The target was an allergen from Penicillium.

Target sequence: MHILHFMGALIWFGIGCQGYRPRPCSESAPKWPRQDVFILPRMYLVTNPARFTPPSDRKTHPRNVGLPYGSNIIEVAADQANQYKYVVRFNGPAEGEDWSVVIWNKLGPDGIQSGWPGKACRRFTLAAGQTRFIAFDENSQGGWAAAPGTAIPLDPKGGYASTWGEFDFGSSVNHGWSGFDVSAIQAQNAGLEVQGMQICDVLTHICSAITRDASHVQNAYTWDLADVRGIGGNLAPGPVRLQVALDYAK

Starting nanobody, numbered sequentially along its chain: EVQLVESGGGVVQPGRSLRLSCAASGFTFDYHHMHWVRQAPGKGLEWIGNINDFGRKKYNPSLKSLVTISRDDSTNTLYLQMNSLRAEDTAIYYCARRKDPFFRHFYDDDDFSWGKGTLVTVSS

Backbone model:
């Protein structure tokens, strides 16, 4: 890291954000911008899900699904990733064939709180040794699935049936907390192969991982645990830096 | 609006069978885990079992020989079949929906949705 990243814009050196040296820092958490520092107004996102109005005495908060739908999840360049508050680095397999990755919002495009997991907002491939960076906006909740080849296996209902990563970044209903986990549940329910996946937060070193066929399970969901809450990483409000290893083998 | 309406309760004699129903509306029923829970007079809630969105079932081990849970996704209906009823099976029976079938990470204010319950009284 050298000062030339900051030469043209005196703002490179933020003040007050401890331990944020590899990225610009401010007194508050980094704002969510678009790739070229555009920021969609959050009031715009909050007012859009008009079709869902929960009872007034129930604490239900709309999730951020972007406007247009899916813009809350974007791919970013590696040298820009540090500008974003919530970032996931996807690492391809150590060797072998390309893998496909799909990422979705839990809430569907119509704003109904029953989003269909087979409708991805982002889709990309990862070759062996390749990395890609995905940035997420505040209050984003959803999942990703990954599998070798060009397609993710589907269950009979059209839902993704490989190993999932699940995420909730800057959750409004959880007072700004973030969370993640690896889950084998959907693959197991479909009777299909469980792929290896590890998710670690590199800031706190908390991990969630499953090896192939769920032969080793660390802080992660299997079908037997489907009714247990809280498995995975629980992250206090603040920046999140997740690293995902596909085809994870201990 | 999510609604769960139990029916089929009433007074039954010991040794008889009874089938309870739970009519569901206001959500995509076939994507959700569904549960049966009961509460005997003066006692806490007792989990009976569940059926997931793929039809796989789990039961409370103490009850598994006496009950069968099923679902009909075409009519959005959850069922509880109870056999060989005894006085200790007298309870209010509730169906319940888990609101977040895919994300189980946090406790949030989004608890189970519950029906009003249906009373089963087993008496001679």
């Amino acid at each position: 890291m050298h000062i030339l990243h900051f030469m043209g814009a005196l703002i490179w050196f933020g003040i007050g954000c401890q331990g944020y040296r590899p990225r610009p820092c401010s007194e508050s958490a980094p704002k969510w911008p678009r790739q070229d520092v555009f920021i969609l107004p959050r009031m715009y996102l909050v007012t859009n899900p008009a079709r869902f109005t929960p009872p007034s005495d129930r604490k239900t908060h709309p999730r951020n699904v972007g406007l247009p739908y899916g813009s809350n999840i974007i791919e970013v360049a590696a040298d820009q990733a540090n500008q974003y508050k919530y970032v996931v680095r996807f690492n391809g397999p150590a060797e072998g064939e390309d893998w496909s990755v799909v990422i979705w919002n839990k809430l569907g495009p119509d704003g109904i709180q029953s989003g269909w997991p087979g409708k991805a907002c982002r889709r990309f491939t990862l070759a062996a040794g390749q990395t890609r960076f995905i940035a997420f906006d505040e209050n984003s909740q959803g999942g990703w699935a990954a599998a070798p080849g060009t397609a993710i296996p589907l269950d009979p209902k059209g839902g993704y049936a490989s190993t999932w990563g699940e995420f909730d970044f800057g959750s409004s209903v959880n007072h700004g907390w973030s969370g993640f986990d690896v889950s084998a549940i959907q693959a197991q329910n479909a009777g299909l192969e469980v792929q290896g996946m590890q998710i670690c937060d590199v800031l706190t070193h908390i991990c969630s991982a499953i090896t192939r066929d769920a032969s080793h399970v660390q802080n992660a969901y299997t079908w037997d645990l489907a009714d247990v809450r809280g498995i995975g990483g629980n992250l206090a409000p603040g920046p999140v830096r997740l690293q995902v290893a596909l085809d994870y083998a201990k | 609006e999510v609604q769960l309406v139990e029916s089929g309760g009433g007074v039954v004699q010991p040794g008889r069978s009874l089938r309870l129903s739970c009519a569901a509306s206001g959500f995509t029923f076939d994507y959700h885990h569904m549960h049966w829970v009961r509460q005997a007079p003066g006692k806490g809630l007792e989990w009976i079992g569940n059926i997931n969105d793929f039809g796989r079932k789990k039961y409370n081990p103490s009850l598994k020989s006496l009950v069968t849970i099923s679902r009909d996704d075409s009519t959005n209906t959850l069922y509880l079949q109870m056999n060989s009823l005894r006085a200790e099976d007298t309870a209010i029976y509730y169906c319940a929906r888990r609101k977040d079938p895919f994300f189980r990470h946090f406790y949030d204010d989004d608890d189970f949705s519950w029906g009003k319950g249906t009373l089963v009284t087993v008496s001679s």

All structures and changes in binding described here were computed, not measured.

## Trial 1

K58L and D108E gave a far better predicted binder. In CDR2, K58 had hydrogen-bonded to the backbone of target W223 and D224; leucine packed against both, suggesting that a nonpolar side chain suited this surface. In CDR3, D108 had rested on target V173, which E108 only grazed. The pose shifted, and binder H35 gained a hydrogen bond to target D227. Neither edit could be credited alone, and the variant became the template for further edits.

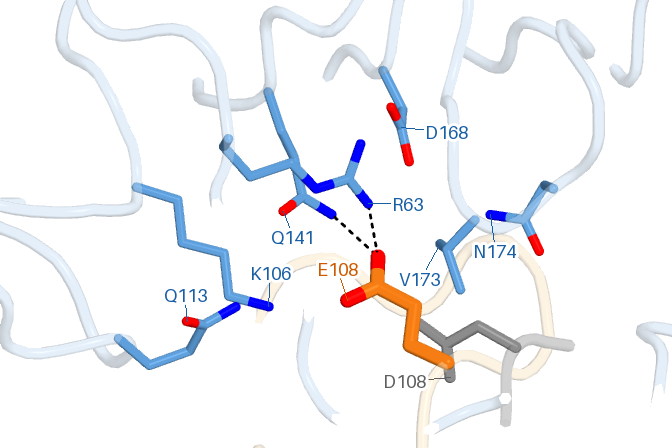
D108E near target K106, Q113 and V173, with the old side chain gray, the new one orange and target residues blue. The close-ups each come from a single predicted structure, whose polar contacts are dashed; the discussion ignores those that don't recur across predictions.

## Trial 2

With Y31W and R104N, the modelled interaction got stronger. In CDR1, tryptophan lost most of the tyrosine's contact with target K157. In CDR3, N104 replaced the arginine's salt bridge to target E166 with a hydrogen bond and still packed against target Y221 and A226, while its backbone bonded to target E166, Y221 and R229. The shorter side chain may have let the loop sit closer. Both edits were carried into the template.

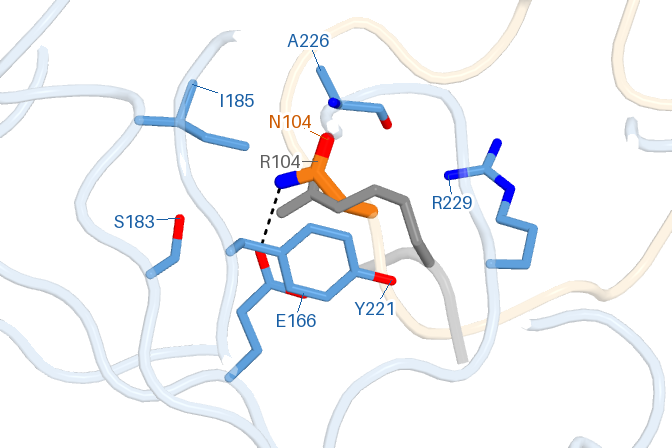
R104N near target E166, Y221 and A226, with the old binder overlaid on the new pose.

## Trial 3

W31Y and R98N ranked far lower and were dropped. Tyrosine recovered its packing against target K157. In CDR3, however, R98 had formed a salt bridge with target D227 and a hydrogen bond to the target's A226 backbone, whereas the shorter, neutral asparagine scarcely reached D227. Losing that charge pair probably contributed.

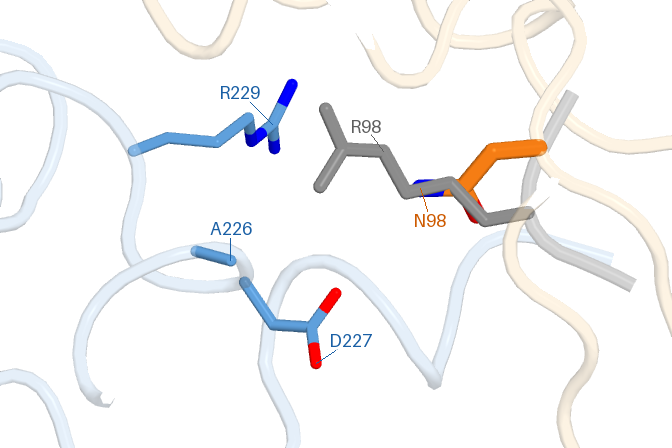
R98N beside target A226, D227 and R229.

## Trial 4

F54L and F106L greatly underperformed the template in silico. In CDR2, L54 kept the phenylalanine's contacts with target K157 and N189 but lost D155 and P156. In CDR3, F106 had covered target W32, E166–D168 and G179, while leucine met N174 and N234 instead. Flat rings may have covered these surfaces better than branched chains.

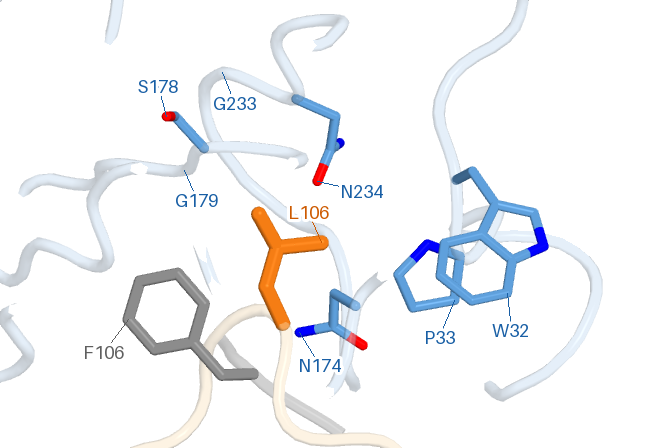
F106L among target W32, N174, G179 and N234.

## Trial 5

F102G and F103I, both in CDR3, made a much poorer predicted binder. Glycine removed the ring that had lain against target Q113, P117 and W164. Isoleucine retained target K106, G142 and E166, but lost the phenylalanine's reach to W104, Q113, G143 and W164. The loss of buried aromatic surface was a likely cause, perhaps compounded by glycine's flexibility.

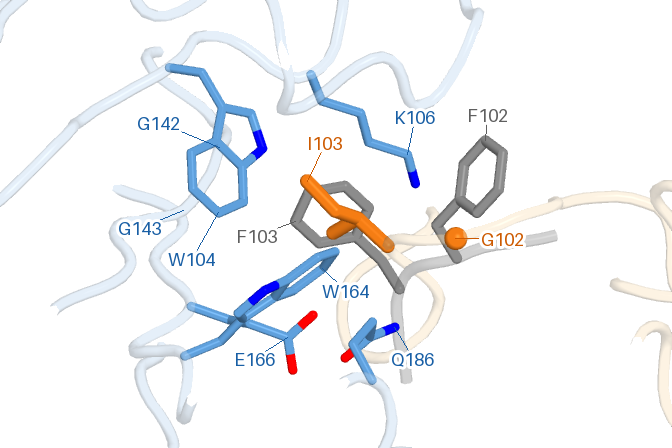
F102G and F103I near target W104, K106, W164 and E166.

## Trial 6

R98D and D100Y ranked far below the template. These CDR3 positions had formed salt bridges, R98 with target D227 and D100 with target K106. The variant could not be placed reliably, so its contacts were unknown, but an acid at position 98 would plausibly repel D227.

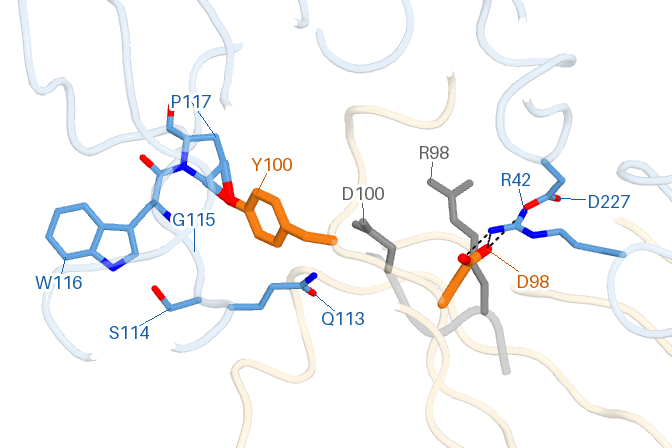
R98D and D100Y with target Q113, W116 and D227.

## Trial 7

After R56Q and H105W, the modelled interaction got much weaker. In CDR2, Q56 stayed against target W223 but lost the arginine's hydrogen bond to the target's Q188 backbone. In CDR3, H105 had hydrogen-bonded to target D181, N234 and the backbone of G230, I231 and G233. Tryptophan kept only the N234 bond and lay against target W32, D168, S178 and G179, perhaps being too large for the histidine's site.

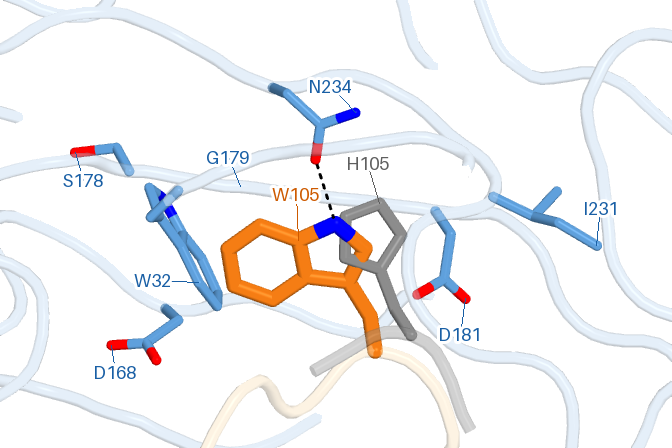
H105W among target W32, D168, D181 and N234.

## Trial 8

The variant with F103Q and F106N was expected to be a weaker binder. Both rings had packed broadly around target E166. Q103 hardly touched that residue, and N106 made only a backbone hydrogen bond to target R229. Polar amides apparently could not replace the aromatic packing.

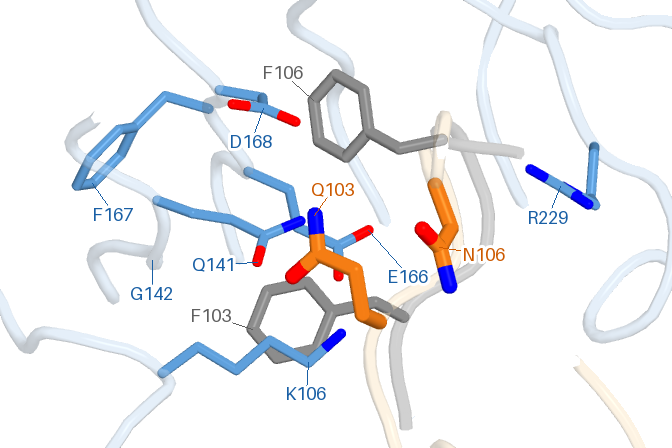
F103Q and F106N near target E166, F167 and R229.

## Trial 9

H33K and D111E underperformed in silico. In CDR1, lysine turned the histidine's marginal contact with target D227 into a salt bridge, but binder H35 lost its hydrogen bond there. In CDR3, E111 gave up the aspartate's salt bridge to target R229 and only brushed target H61. The new charge pair seemingly did not offset these losses.

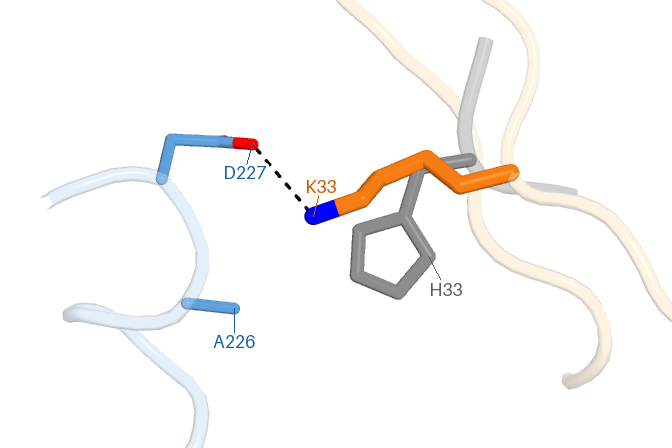
H33K beside target A226 and D227.

## Trial 10

F27N and D100W produced a poorer predicted binder. Position 27, in CDR1, had no stable target contact before or after. D100 had paired with target K106 and hydrogen-bonded to target Q113, whereas tryptophan merely leaned on Q113. The lost polar bonds may have mattered, though an effect on the shape of CDR1 was also possible.

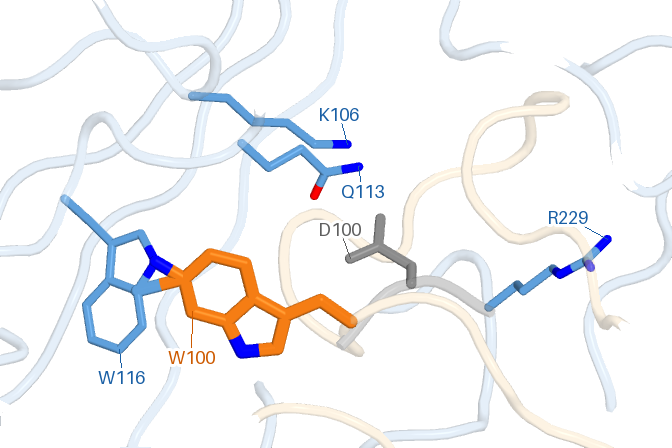
D100W near target K106, Q113 and W116.

## Trial 11

H105W, now paired with F112I, ranked lower. Tryptophan again abandoned the histidine's hydrogen-bond network, settling against target W177–G179 and N234. In CDR3, F112 had only grazed target Y44, and isoleucine made no lasting contact, which left position 105 as the likelier cause.

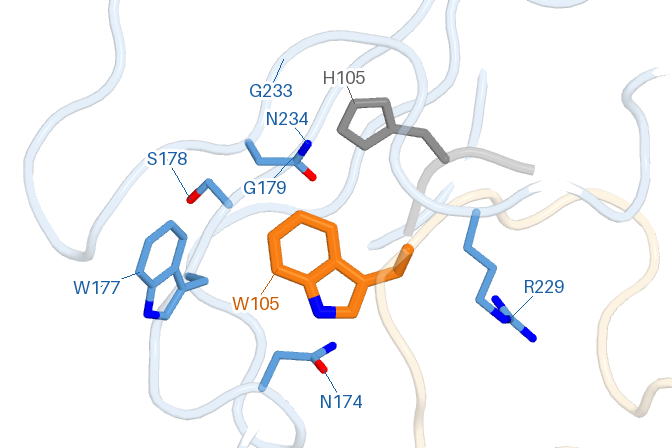
H105W near target W177, G179 and N234, with the old binder overlaid on the new pose.

## Trial 12

D30E and A96L left predicted binding about the same and were not kept. In CDR1, both acids hydrogen-bonded to target K157 through their own backbone, which may explain why side-chain length mattered little. Position 96, at the base of CDR3, had no stable target contact in either form.

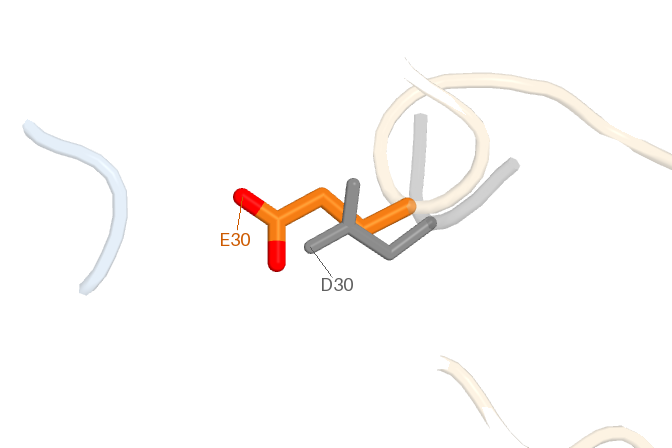
D30E, with no target residue close enough to be drawn.

## Trial 13

D100S and H105S weakened the modelled interaction. S100 lost the aspartate's salt bridge to target K106 and its hydrogen bond to target Q113. Of the histidine's network, S105 retained only the backbone-to-backbone bond with target G230. Serine was probably too short to reach the other partners.

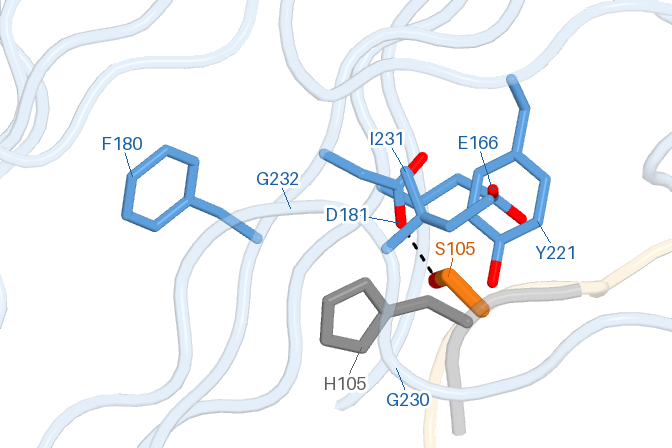
H105S among target D181, G230, I231 and G232.

## Trial 14

R98E and N104S gave a far poorer predicted binder. In the template, R98 had paired with target D227, and the N104 side chain had hydrogen-bonded to target E166. No reliable pose emerged to show what replaced these contacts. As in trial 6, charge reversal beside D227 was a plausible explanation.

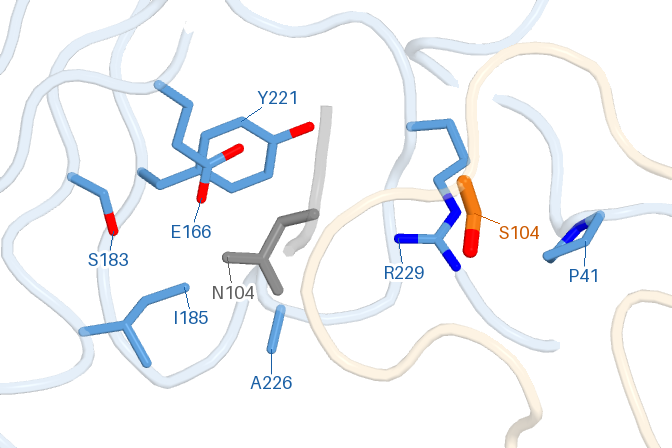
N104S near target E166, Y221 and A226, with the variant overlaid on the template's pose.

## Trial 15

F102I and E108D ranked below the template. Isoleucine kept contact with target W164 but lost the ring's packing against target Q113 and P117. In the template's pose, E108 had lain against target H61 and formed a salt bridge with target R63; the shorter aspartate only skimmed target K106 and Q113. Either loss could have lowered the ranking.

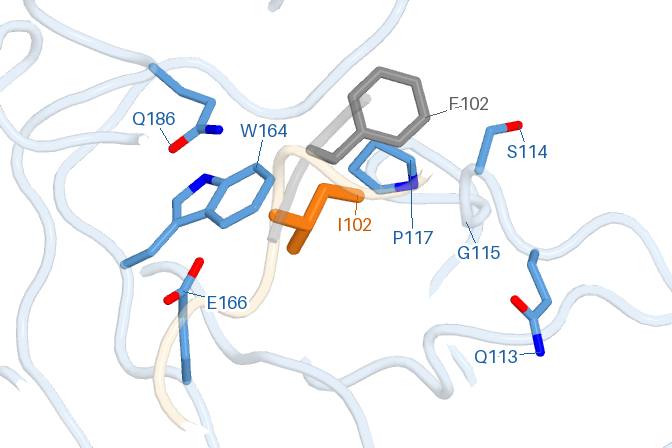
F102I near target Q113, P117 and W164.

## Trial 16

H35F and Y107N roughly matched the template in silico and were not adopted. In CDR1, F35 still packed against target D227 but lacked the histidine's hydrogen bond; binder H33 formed one instead, possibly compensating. In CDR3, N107 rested on target R229 as tyrosine had, suggesting that this ring was dispensable.

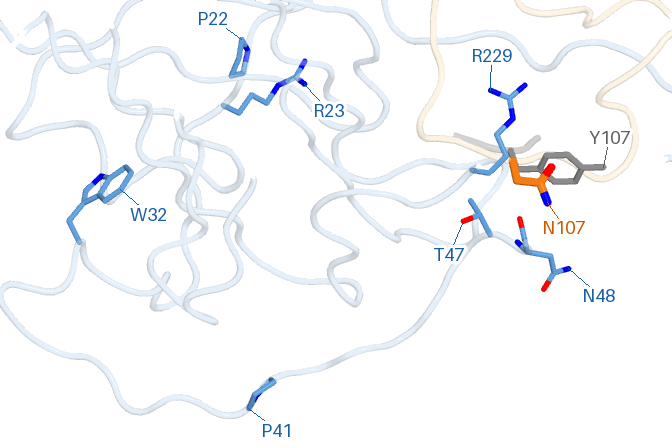
Y107N with target W32, T47 and R229.

## Trial 17

With L58N and H105F, the nanobody was expected to be a much weaker binder. N58 kept the leucine's contact with target W223 but not D224. F105 packed against target E166–D168 and made none of the histidine's hydrogen bonds, suggesting that a ring without polar atoms was insufficient there.

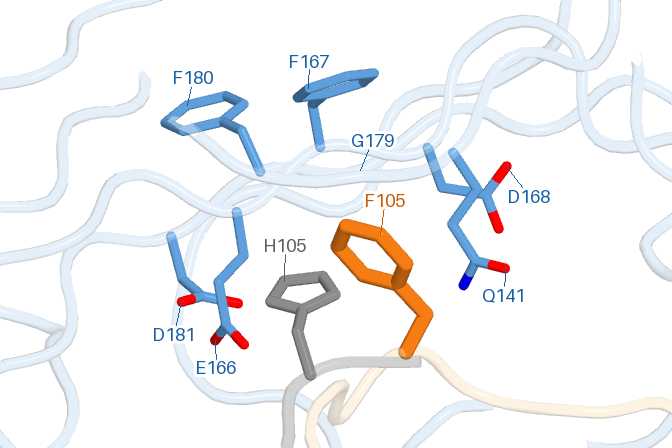
H105F among target E166, F167, D168 and D181.

## Best design and target preferences

The best design was the template from trial 2, carrying Y31W, K58L, R104N and D108E. It ranked far higher than the starting nanobody, and its interface was predicted with moderate confidence.

Final sequence: EVQLVESGGGVVQPGRSLRLSCAASGFTFDWHHMHWVRQAPGKGLEWIGNINDFGRKLYNPSLKSLVTISRDDSTNTLYLQMNSLRAEDTAIYYCARRKDPFFNHFYEDDDFSWGKGTLVTVSS

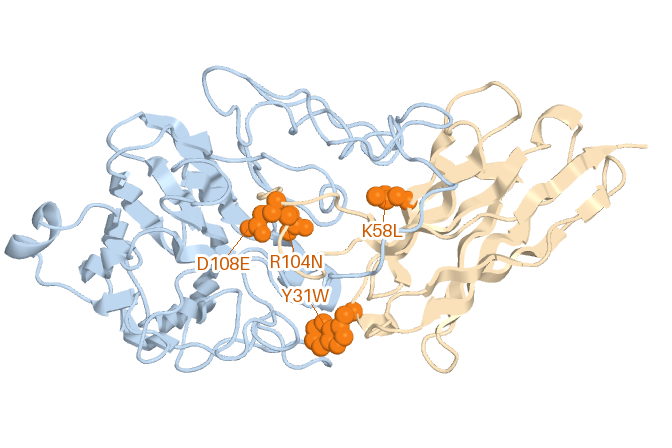
The final complex, with the target pale blue, the binder pale orange and side chains that differ from the start as orange spheres.

Because edits came in pairs, preferences at single positions were inferred. The predictions favored an interface carried by CDR3: aromatic F102 and F103 around target W164, F106 across target E166–D168, and a compact, hydrogen-bonding H105 at target D181 and G230–N234. They also favored complementary charges, with binder R98 facing target D227, D100 facing target K106 and, less certainly, E108 and D111 facing target R63 and R229. Asparagine appeared to suit binder position 104, while nonpolar F54 and L58 added packing from CDR2.

Binder positions 30, 35, 96 and 107 tolerated the substitutions tried. The predictions disfavored variants that removed or reversed the charge at 98, neutralized D100, exchanged the interface phenylalanines for smaller or polar residues, or replaced H105 with a bulkier, shorter or nonpolar side chain.